The target was a flavodoxin-like domain-containing protein from an Acidimicrobiaceae bacterium.

Target sequence: MNVLVTYSSRSGNTERTAEYIGGEFASRGHDVLVRPWDGLDFAEVSAADLVCVGTWVHGLFVVGQHAADTDRLRKMPMLWNKPVAAFMTYALNAGQAIDDMAEFLEQDMGANVIAGQSMRAKDAAKLVPGFVDDVLARVKVTA

Starting minibinder sequence: MEMSDRELRKYLKFFEKLRRYSSEQIRYYIGDMVAMGARVKRETGNEELSRLLLELARKIKNGEISDEEIRRYLRRAERLVEEELRRNERRRRR

A model of the two together, with the target as the first chain:
Amino acid sequence: MNVLVTYSSRSGNTERTAEYIGGEFASRGHDVLVRPWDGLDFAEVSAADLVCVGTWVHGLFVVGQHAADTDRLRKMPMLWNKPVAAFMTYALNAGQAIDDMAEFLEQDMGANVIAGQSMRAKDAAKLVPGFVDDVLARVKVTA
Amino acid sequence: MEMSDRELRKYLKFFEKLRRYSSEQIRYYIGDMVAMGARVKRETGNEELSRLLLELARKIKNGEISDEEIRRYLRRAERLVEEELRRNERRRRR
């Protein structure tokens, strides 16, 4: 399966998590490409059987948690009918940002969002294998 | 027979974005366009969008169409999706 893991990252936490996800899919025998959102090739998106889309949680200390960089996400190639797994990294509080991210991907980008998970950045390496298990189980059901 | 407003609004956003793509980029979505037309035909009985998008796909494949003409087809497709939304709205007002 061709897996594209694409991300937007400010501090490197989301980039590192994307690399963990890509490594996990590769260790399971998939063909993997890890790319930032900027400059994604339409051909790379078109060739992907699964797209993992990640960003980080932005917001005020107690309120306003939301997916970062959605204005840049609108400029990506459309994910029309692609199986998509969303992931987000956070330091303190994720709020409902993952649900809003999934809705945006479905409504604005045309994605078939099959999974979504927020991960505390310091726990990402530990959580990634379980995330990949969930995604692989769900992509088989939706295929 | 009808499609939900949620699905039709997704199609509307699809055509709005696609009109801003280059002709090379649009080629990656030809299959999706044809499938959308087929679904609208299947679920509503209205063949207009399907006929339009099949003709567009044929012309792109054969190289028989300018960038300006492609954009005119996409604007027409967008309007046809808007018309389906208006049909749904009229049904609800009764």
């Amino acid at each position: 399966m061709n897996v594209l893991v694409t991300y937007s990252s400010r501090s490197g936490n989301t980039e590192r998590t994307a690399e963990y996800i890509g490594g996990e899919f590769a260790s399971r025998g998939h063909d993997v490409l890890v790319r930032p959102w900027d400059g994604l090739d339409f051909a790379e998106v078109s060739a992907a059987d699964l797209v993992c889309v990640g960003t980080w949680v932005h917001g005020l200390f107690v309120v306003g948690q939301h997916a970062a960089d959605t204005d840049r996400l609108r400029k990506m190639p459309m994910l029309w009918n692609k199986p998509v797994a969303a992931f987000m990294t956070y330091a303190l509080n994720a709020g409902q940002a993952i649900d809003d991210m999934a809705e945006f991907l479905e409504q604005d980008m045309g994605a078939n969002v099959i999974a979504g998970q927020s991960m505390r950045a310091k726990d990402a390496a530990k959580l990634v294998p379980g995330f990949v298990d969930d995604v692989l189980a769900r992509v088989k059901v939706t295929a | 027979m009808e499609m939900s407003d949620r699905e039709l609004r997704k199609y509307l956003k699809f055509f709005e974005k696609l009109r801003r793509y280059s002709s090379e980029q649009i080629r990656y979505y030809i299959g999706d366009m044809v499938a959308m037309g087929a679904r609208v035909k299947r679920e509503t009985g209205n063949e207009e969008l399907s006929r339009l998008l099949l003709e567009l796909a044929r012309k792109i494949k054969n190289g028989e169409i300018s960038d300006e003409e492609i954009r005119r087809y996409l604007r027409r497709a967008e309007r046809l999706v808007e018309e389906e939304l208006r049909r749904n709205e009229r049904r609800r007002r009764r």

No affinities were measured, and every structure and outcome described here is a computed prediction.

The first variant put methionine in place of Tyr11, on the binder's first helix, and isoleucine in place of Met36, on its second. Predicted binding was stronger, and this became the template. Both new side chains lay against the target's Trp80, as the old ones had, and may have fitted its flat indole ring better. Nearby, the binder's Lys17 moved its hydrogen bond from the backbone of target Asp108 to that of Arg74, and its Leu18 left target Met78.

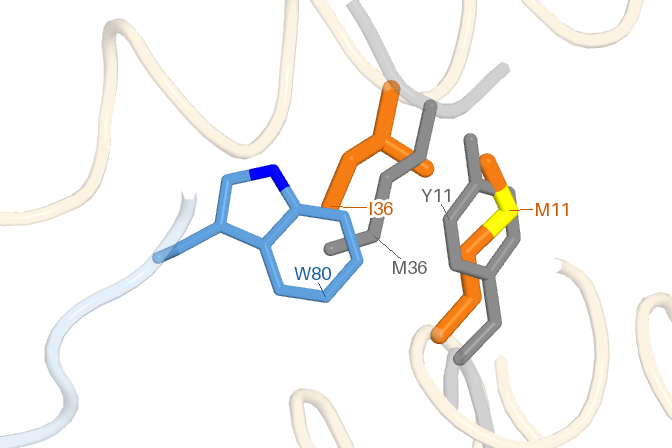
Methionine in place of Tyr11 and isoleucine in place of Met36 beside Trp80, with old side chains gray, new ones orange and target residues blue. Here and below, any dashes link polar atoms that lie close in one sampled model; some don't hold up in repeat predictions, and the text doesn't count them.

Methionine in place of Phe14, with phenylalanine in place of Tyr28, was predicted to be neutral, so the template stayed. Met14 still covered the target's Met78 and Trp80 and also reached Met109 and Gly110. The binder's Lys10 traded target Trp80 and Gln107 for backbone hydrogen bonds to Gly110 and Ala111, while its Met11 lost Trp80. Phe28 kept the tyrosine's contacts with target Phe42, Ala43 and Ser46, suggesting that the hydroxyl was dispensable.

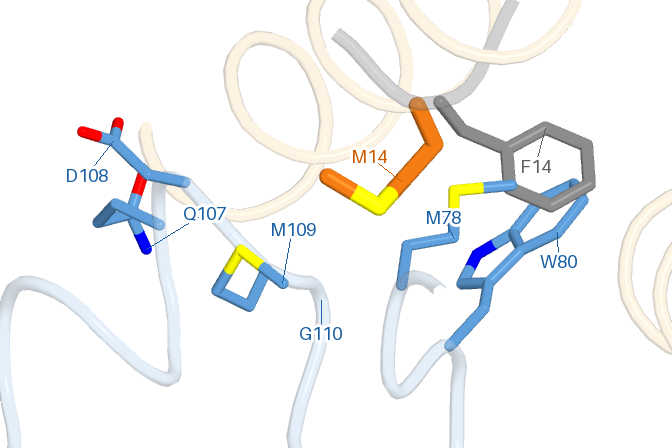
Methionine in place of Phe14, with the target's Met78, Trp80, Met109 and Gly110.

A variant with alanine in place of both Lys17 and Ser23 outperformed the template in silico and replaced it. Lys17, in the first helix, had hydrogen-bonded to the target backbone at Arg74 and Met76 and rested against Met78 and Met109; alanine kept only Met78. Position 23 had no lasting target contact either way. The contacts did not explain the gain, though alanine favors helices and avoids confining a charged side chain beside a hydrophobic surface.

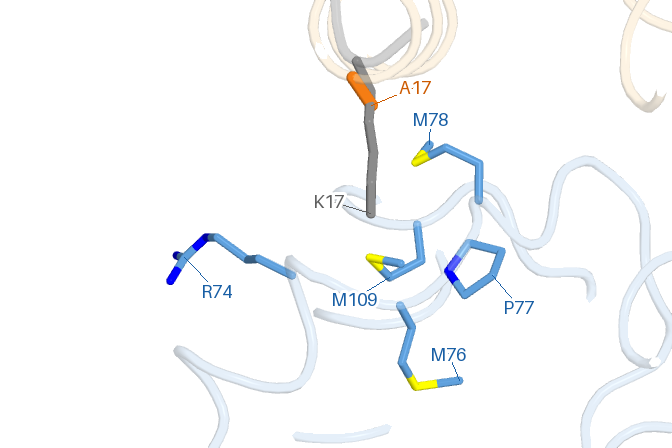
Alanine in place of Lys17, near the target's Arg74, Met76, Met78 and Met109.

Valine in place of Ala17 and tryptophan in place of Tyr21 were together predicted to be severely deleterious. The binder could no longer be placed reliably. Tyr21, in the loop between the first two helices, had lain against the target's Phe42 and Met78 and hydrogen-bonded to the Met78 backbone. A bulkier ring or the branched valine may have crowded that site.

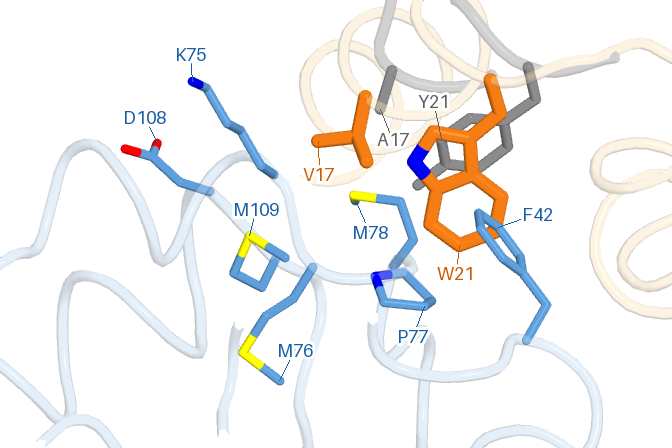
Tryptophan in place of Tyr21 and valine in place of Ala17, overlaid on the earlier pose near the target's Phe42 and Met78.

With isoleucine in place of Met11 and tyrosine in place of Phe14, predicted binding was weaker. Position 11 still met the target's Trp80, and position 14 both Met78 and Trp80, so no lost contact accounted for it. Possibly the stiffer isoleucine fitted less well, or the added hydroxyl was unwelcome among nonpolar neighbors.

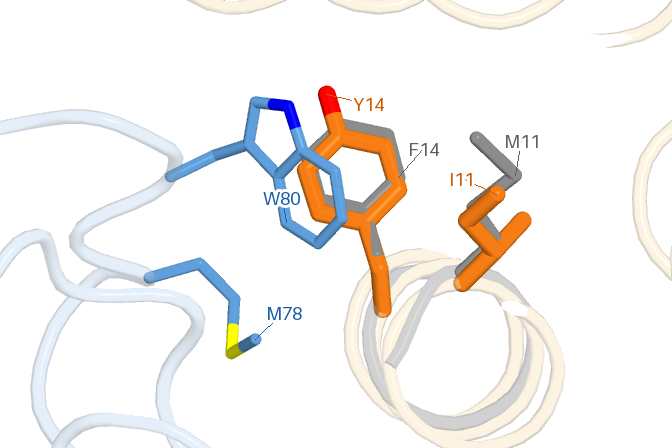
Tyrosine in place of Phe14 and isoleucine in place of Met11, with the target's Met78 and Trp80.

Serine in place of Arg6, paired with glutamate in place of Tyr21, was predicted to weaken binding sharply. No dependable model of the complex emerged. Arg6, in the first helix, had formed salt bridges with the target's Glu103 and Glu106 and leaned on Gln107. Serine lacks both the charge and the reach for that, while glutamate would bring a charge to the hydrophobic Phe42 and Met78.

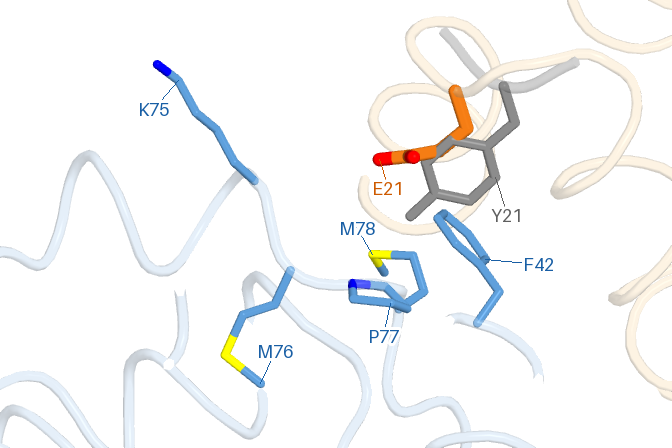
Glutamate in place of Tyr21, superimposed on the earlier pose beside the target's Phe42 and Met78.

The next variant carried glutamine in place of Lys13 and isoleucine in place of Gln25, and it underperformed the template in silico by a wide margin. Lys13, in the first helix, had formed a salt bridge with the target's Asp108, whereas neutral glutamine only grazed Met78, Gln107 and Asp108. Ile25, in the second helix, kept its predecessor's contact with target Phe42, making the lost charge pair the likelier cause.

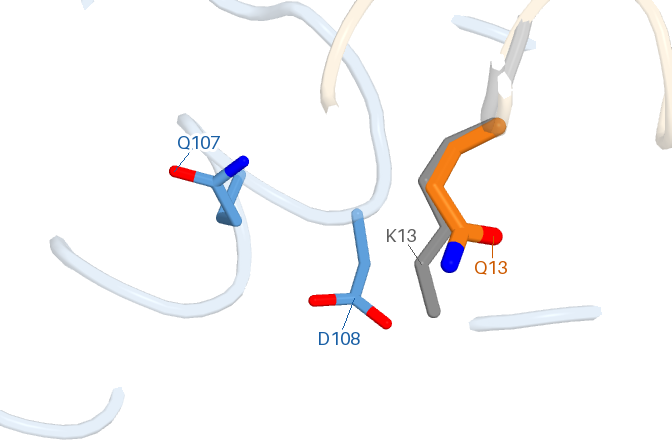
Glutamine in place of Lys13, with the target's Gln107 and Asp108.

Arginine in place of Gln25 and leucine in place of Tyr29 were jointly predicted to be deleterious. Arg25 remained on the target's Phe42. Tyr29, also in the second helix, had packed against target Phe42 and Met78 and hydrogen-bonded to the Met78 backbone. Leucine, shorter and without a hydroxyl, only brushed those residues, which probably explained the decline.

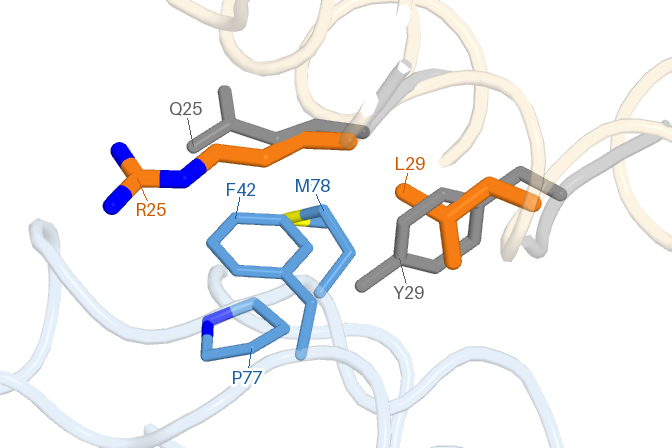
Leucine in place of Tyr29 and arginine in place of Gln25, near the target's Phe42 and Met78.

Predicted binding was far weaker with glycine in place of Phe14 and methionine in place of Tyr21. The binder's position became too uncertain to assign contacts. Glycine would strip a large side chain from the target's Met78 and Trp80 and loosen the helix, and methionine could not reproduce the tyrosine's hydrogen bond. Either might have sufficed.

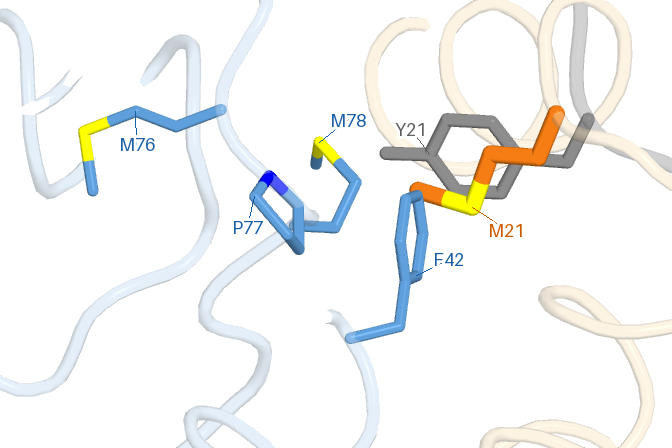
Methionine in place of Tyr21, laid over the earlier pose by the target's Phe42 and Met78.

Lysine in place of Arg6, with glutamine in place of Phe14, was predicted to be strongly deleterious. Lys6 held the target's Glu103 and Gln107 but lost Glu106. Gln14 still reached Met78 and Trp80, though a polar amide is presumably poor cover for them. The packing around target Trp80 also rearranged, with the binder's Phe15 and Leu18 arriving as its Lys10 and Met11 withdrew.

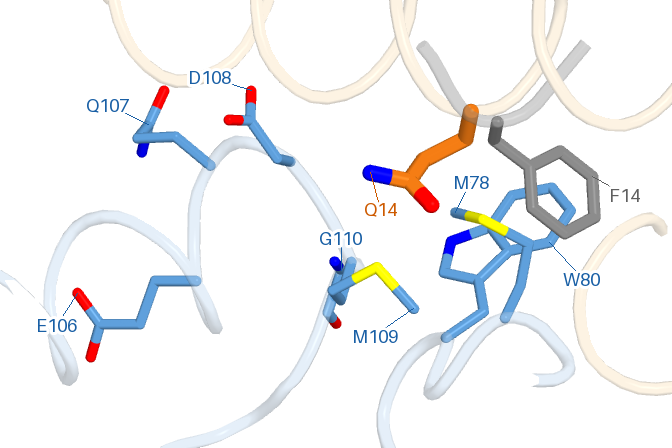
Glutamine in place of Phe14, with the target's Met78, Trp80 and Glu106 through Gly110.

Putting leucine in place of both Phe14 and Ala17 was predicted to weaken binding greatly. Both leucines touched the target's Met78, now joined by the binder's Leu18, and Leu14 retained Trp80. However, the unmutated Arg6 lost its salt bridges to target Glu103 and Glu106, and Lys10 came off Trp80. The altered packing may have shifted the first helix at the expense of its charged contacts.

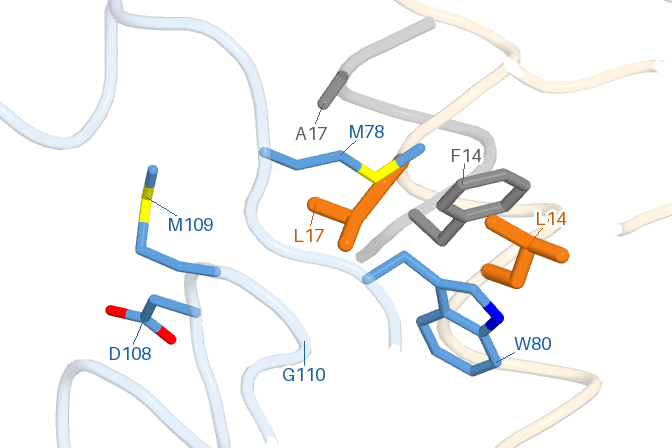
Leucine in place of Phe14 and Ala17, near the target's Met78 and Trp80.

A variant with alanine in place of Arg6 and phenylalanine in place of Tyr21 markedly underperformed in silico. Ala6 made no persistent contact with the target. Phe21 stayed against target Phe42 and Met78 but, lacking the hydroxyl, lost the backbone hydrogen bond. Keeping the ring was not enough, although the cost could not be divided between the two mutations.

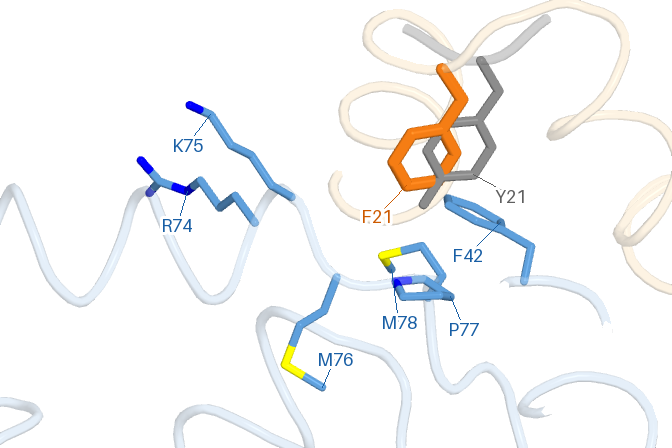
Phenylalanine in place of Tyr21, with the target's Phe42 and Arg74 through Met78.

Valine in place of both Tyr29 and Asp32, in the second helix, gave much weaker predicted binding. Val32 touched the target's Trp80 as aspartate had, but Val29 no longer engaged the target, and the binder's Tyr21 lost its packing against Met78. As with leucine at position 29, a shorter aliphatic side chain seemed unable to do the tyrosine's job.

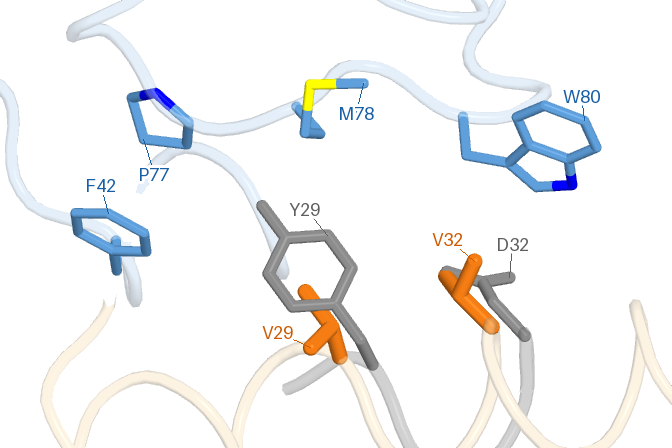
Valine in place of Tyr29 and Asp32, near the target's Phe42, Met78 and Trp80.

Lysine in place of Arg6 came up again, now with isoleucine in place of Asp32, and the variant underperformed in silico. Ile32 stayed on the target's Trp80, while Lys6 kept Gln107 but paired with neither glutamate. Arginine's longer reach and broad guanidinium group probably suit those neighboring carboxylates better than a single amine does.

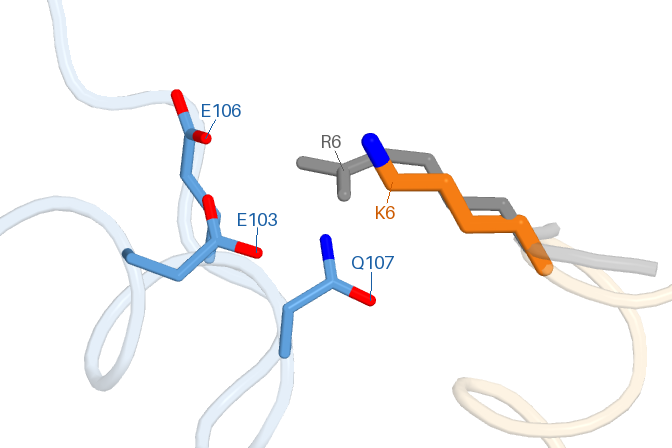
Lysine in place of Arg6, facing the target's Glu103, Glu106 and Gln107.

Combining lysine in place of Arg6 with tyrosine in place of Gln25 was predicted to weaken binding. Tyr25 met the target's Phe42 but found no new partner, and Lys6 again touched only Gln107. The same loss beside a different second mutation pointed toward the missing salt bridges, without isolating their effect.

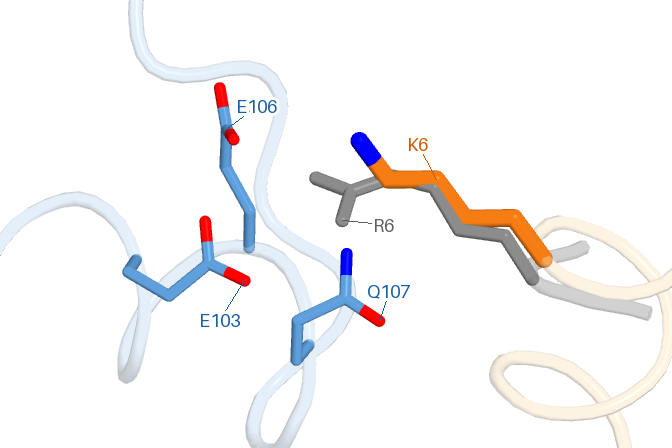
Lysine in place of Arg6 in this variant, with the target's Glu103, Glu106 and Gln107.

Lysine in place of Ala17 and methionine in place of Ile36 restored two starting residues, and predicted binding was far weaker. Lys17 lay on the target's Met78 and regained its hydrogen bond to the Asp108 backbone, while Met36 still touched Trp80. The contacts offered no explanation, but the result suggested that Ala17, Ile36 or both had contributed to the earlier gains.

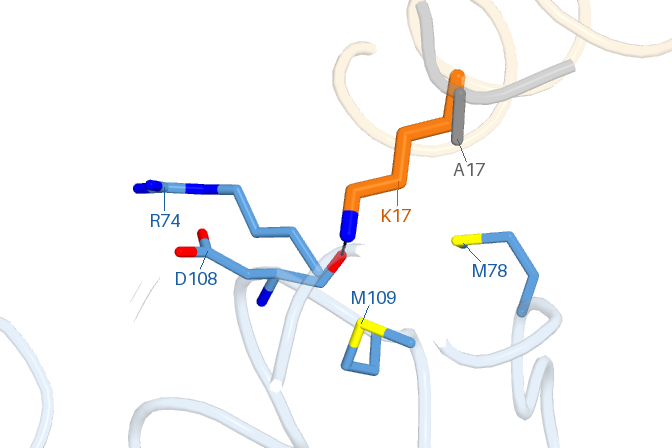
Lysine in place of Ala17, near the target's Arg74, Met78, Asp108 and Met109.

Histidine in place of Arg6 and asparagine in place of Tyr21 were predicted to be highly deleterious. His6 hydrogen-bonded to the target's Gln107 but formed no salt bridge. Asn21 kept target Phe42 while losing both the packing and the hydrogen bond at Met78. Each replacement was probably too short to reach all of its predecessor's partners.

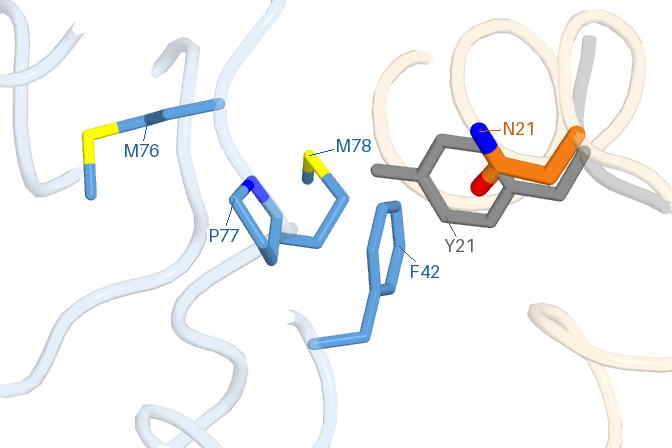
Asparagine in place of Tyr21, with the target's Phe42, Met76, Pro77 and Met78.

The best design overall was therefore the third variant, carrying Met11, Ala17, Ala23 and Ile36. It far outperformed the starting design in silico, and its interface was modelled with confidence.

Final sequence: MEMSDRELRKMLKFFEALRRYSAEQIRYYIGDMVAIGARVKRETGNEELSRLLLELARKIKNGEISDEEIRRYLRRAERLVEEELRRNERRRRR

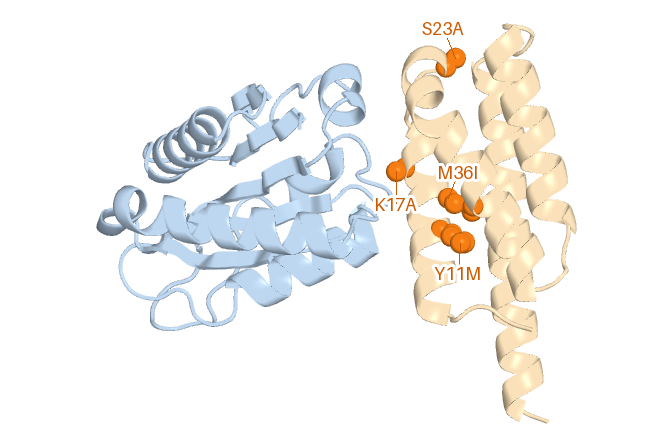
The final complex, with the target pale blue, the binder pale orange and side chains that differ from the start as orange spheres.

For this target, the predictions favor a binder that covers the hydrophobic Phe42, Met78 and Trp80 and pairs positive charges with the acidic helix nearby. On the binder, that means tyrosine at 21 and 29, each supplying a ring for packing and a hydroxyl for the Met78 backbone. It also means arginine at 6 for the target's Glu103 and Glu106, and lysine at 13 for Asp108. Around target Trp80, the models favor Met11, Ile36 and phenylalanine, or perhaps methionine, at 14, with a small alanine at 17 against Met78. Position 28 appears to accept tyrosine or phenylalanine, while no variant replacing Gln25 or Asp32 improved on the template.

The predictions argue against replacing Tyr21, Tyr29, Arg6 or Lys13, even swapping arginine for lysine, and against polar residues, glycine or leucine at 14 and added bulk at 17. Because every mutation came with a partner, these preferences are inferences, best supported where several variants agreed.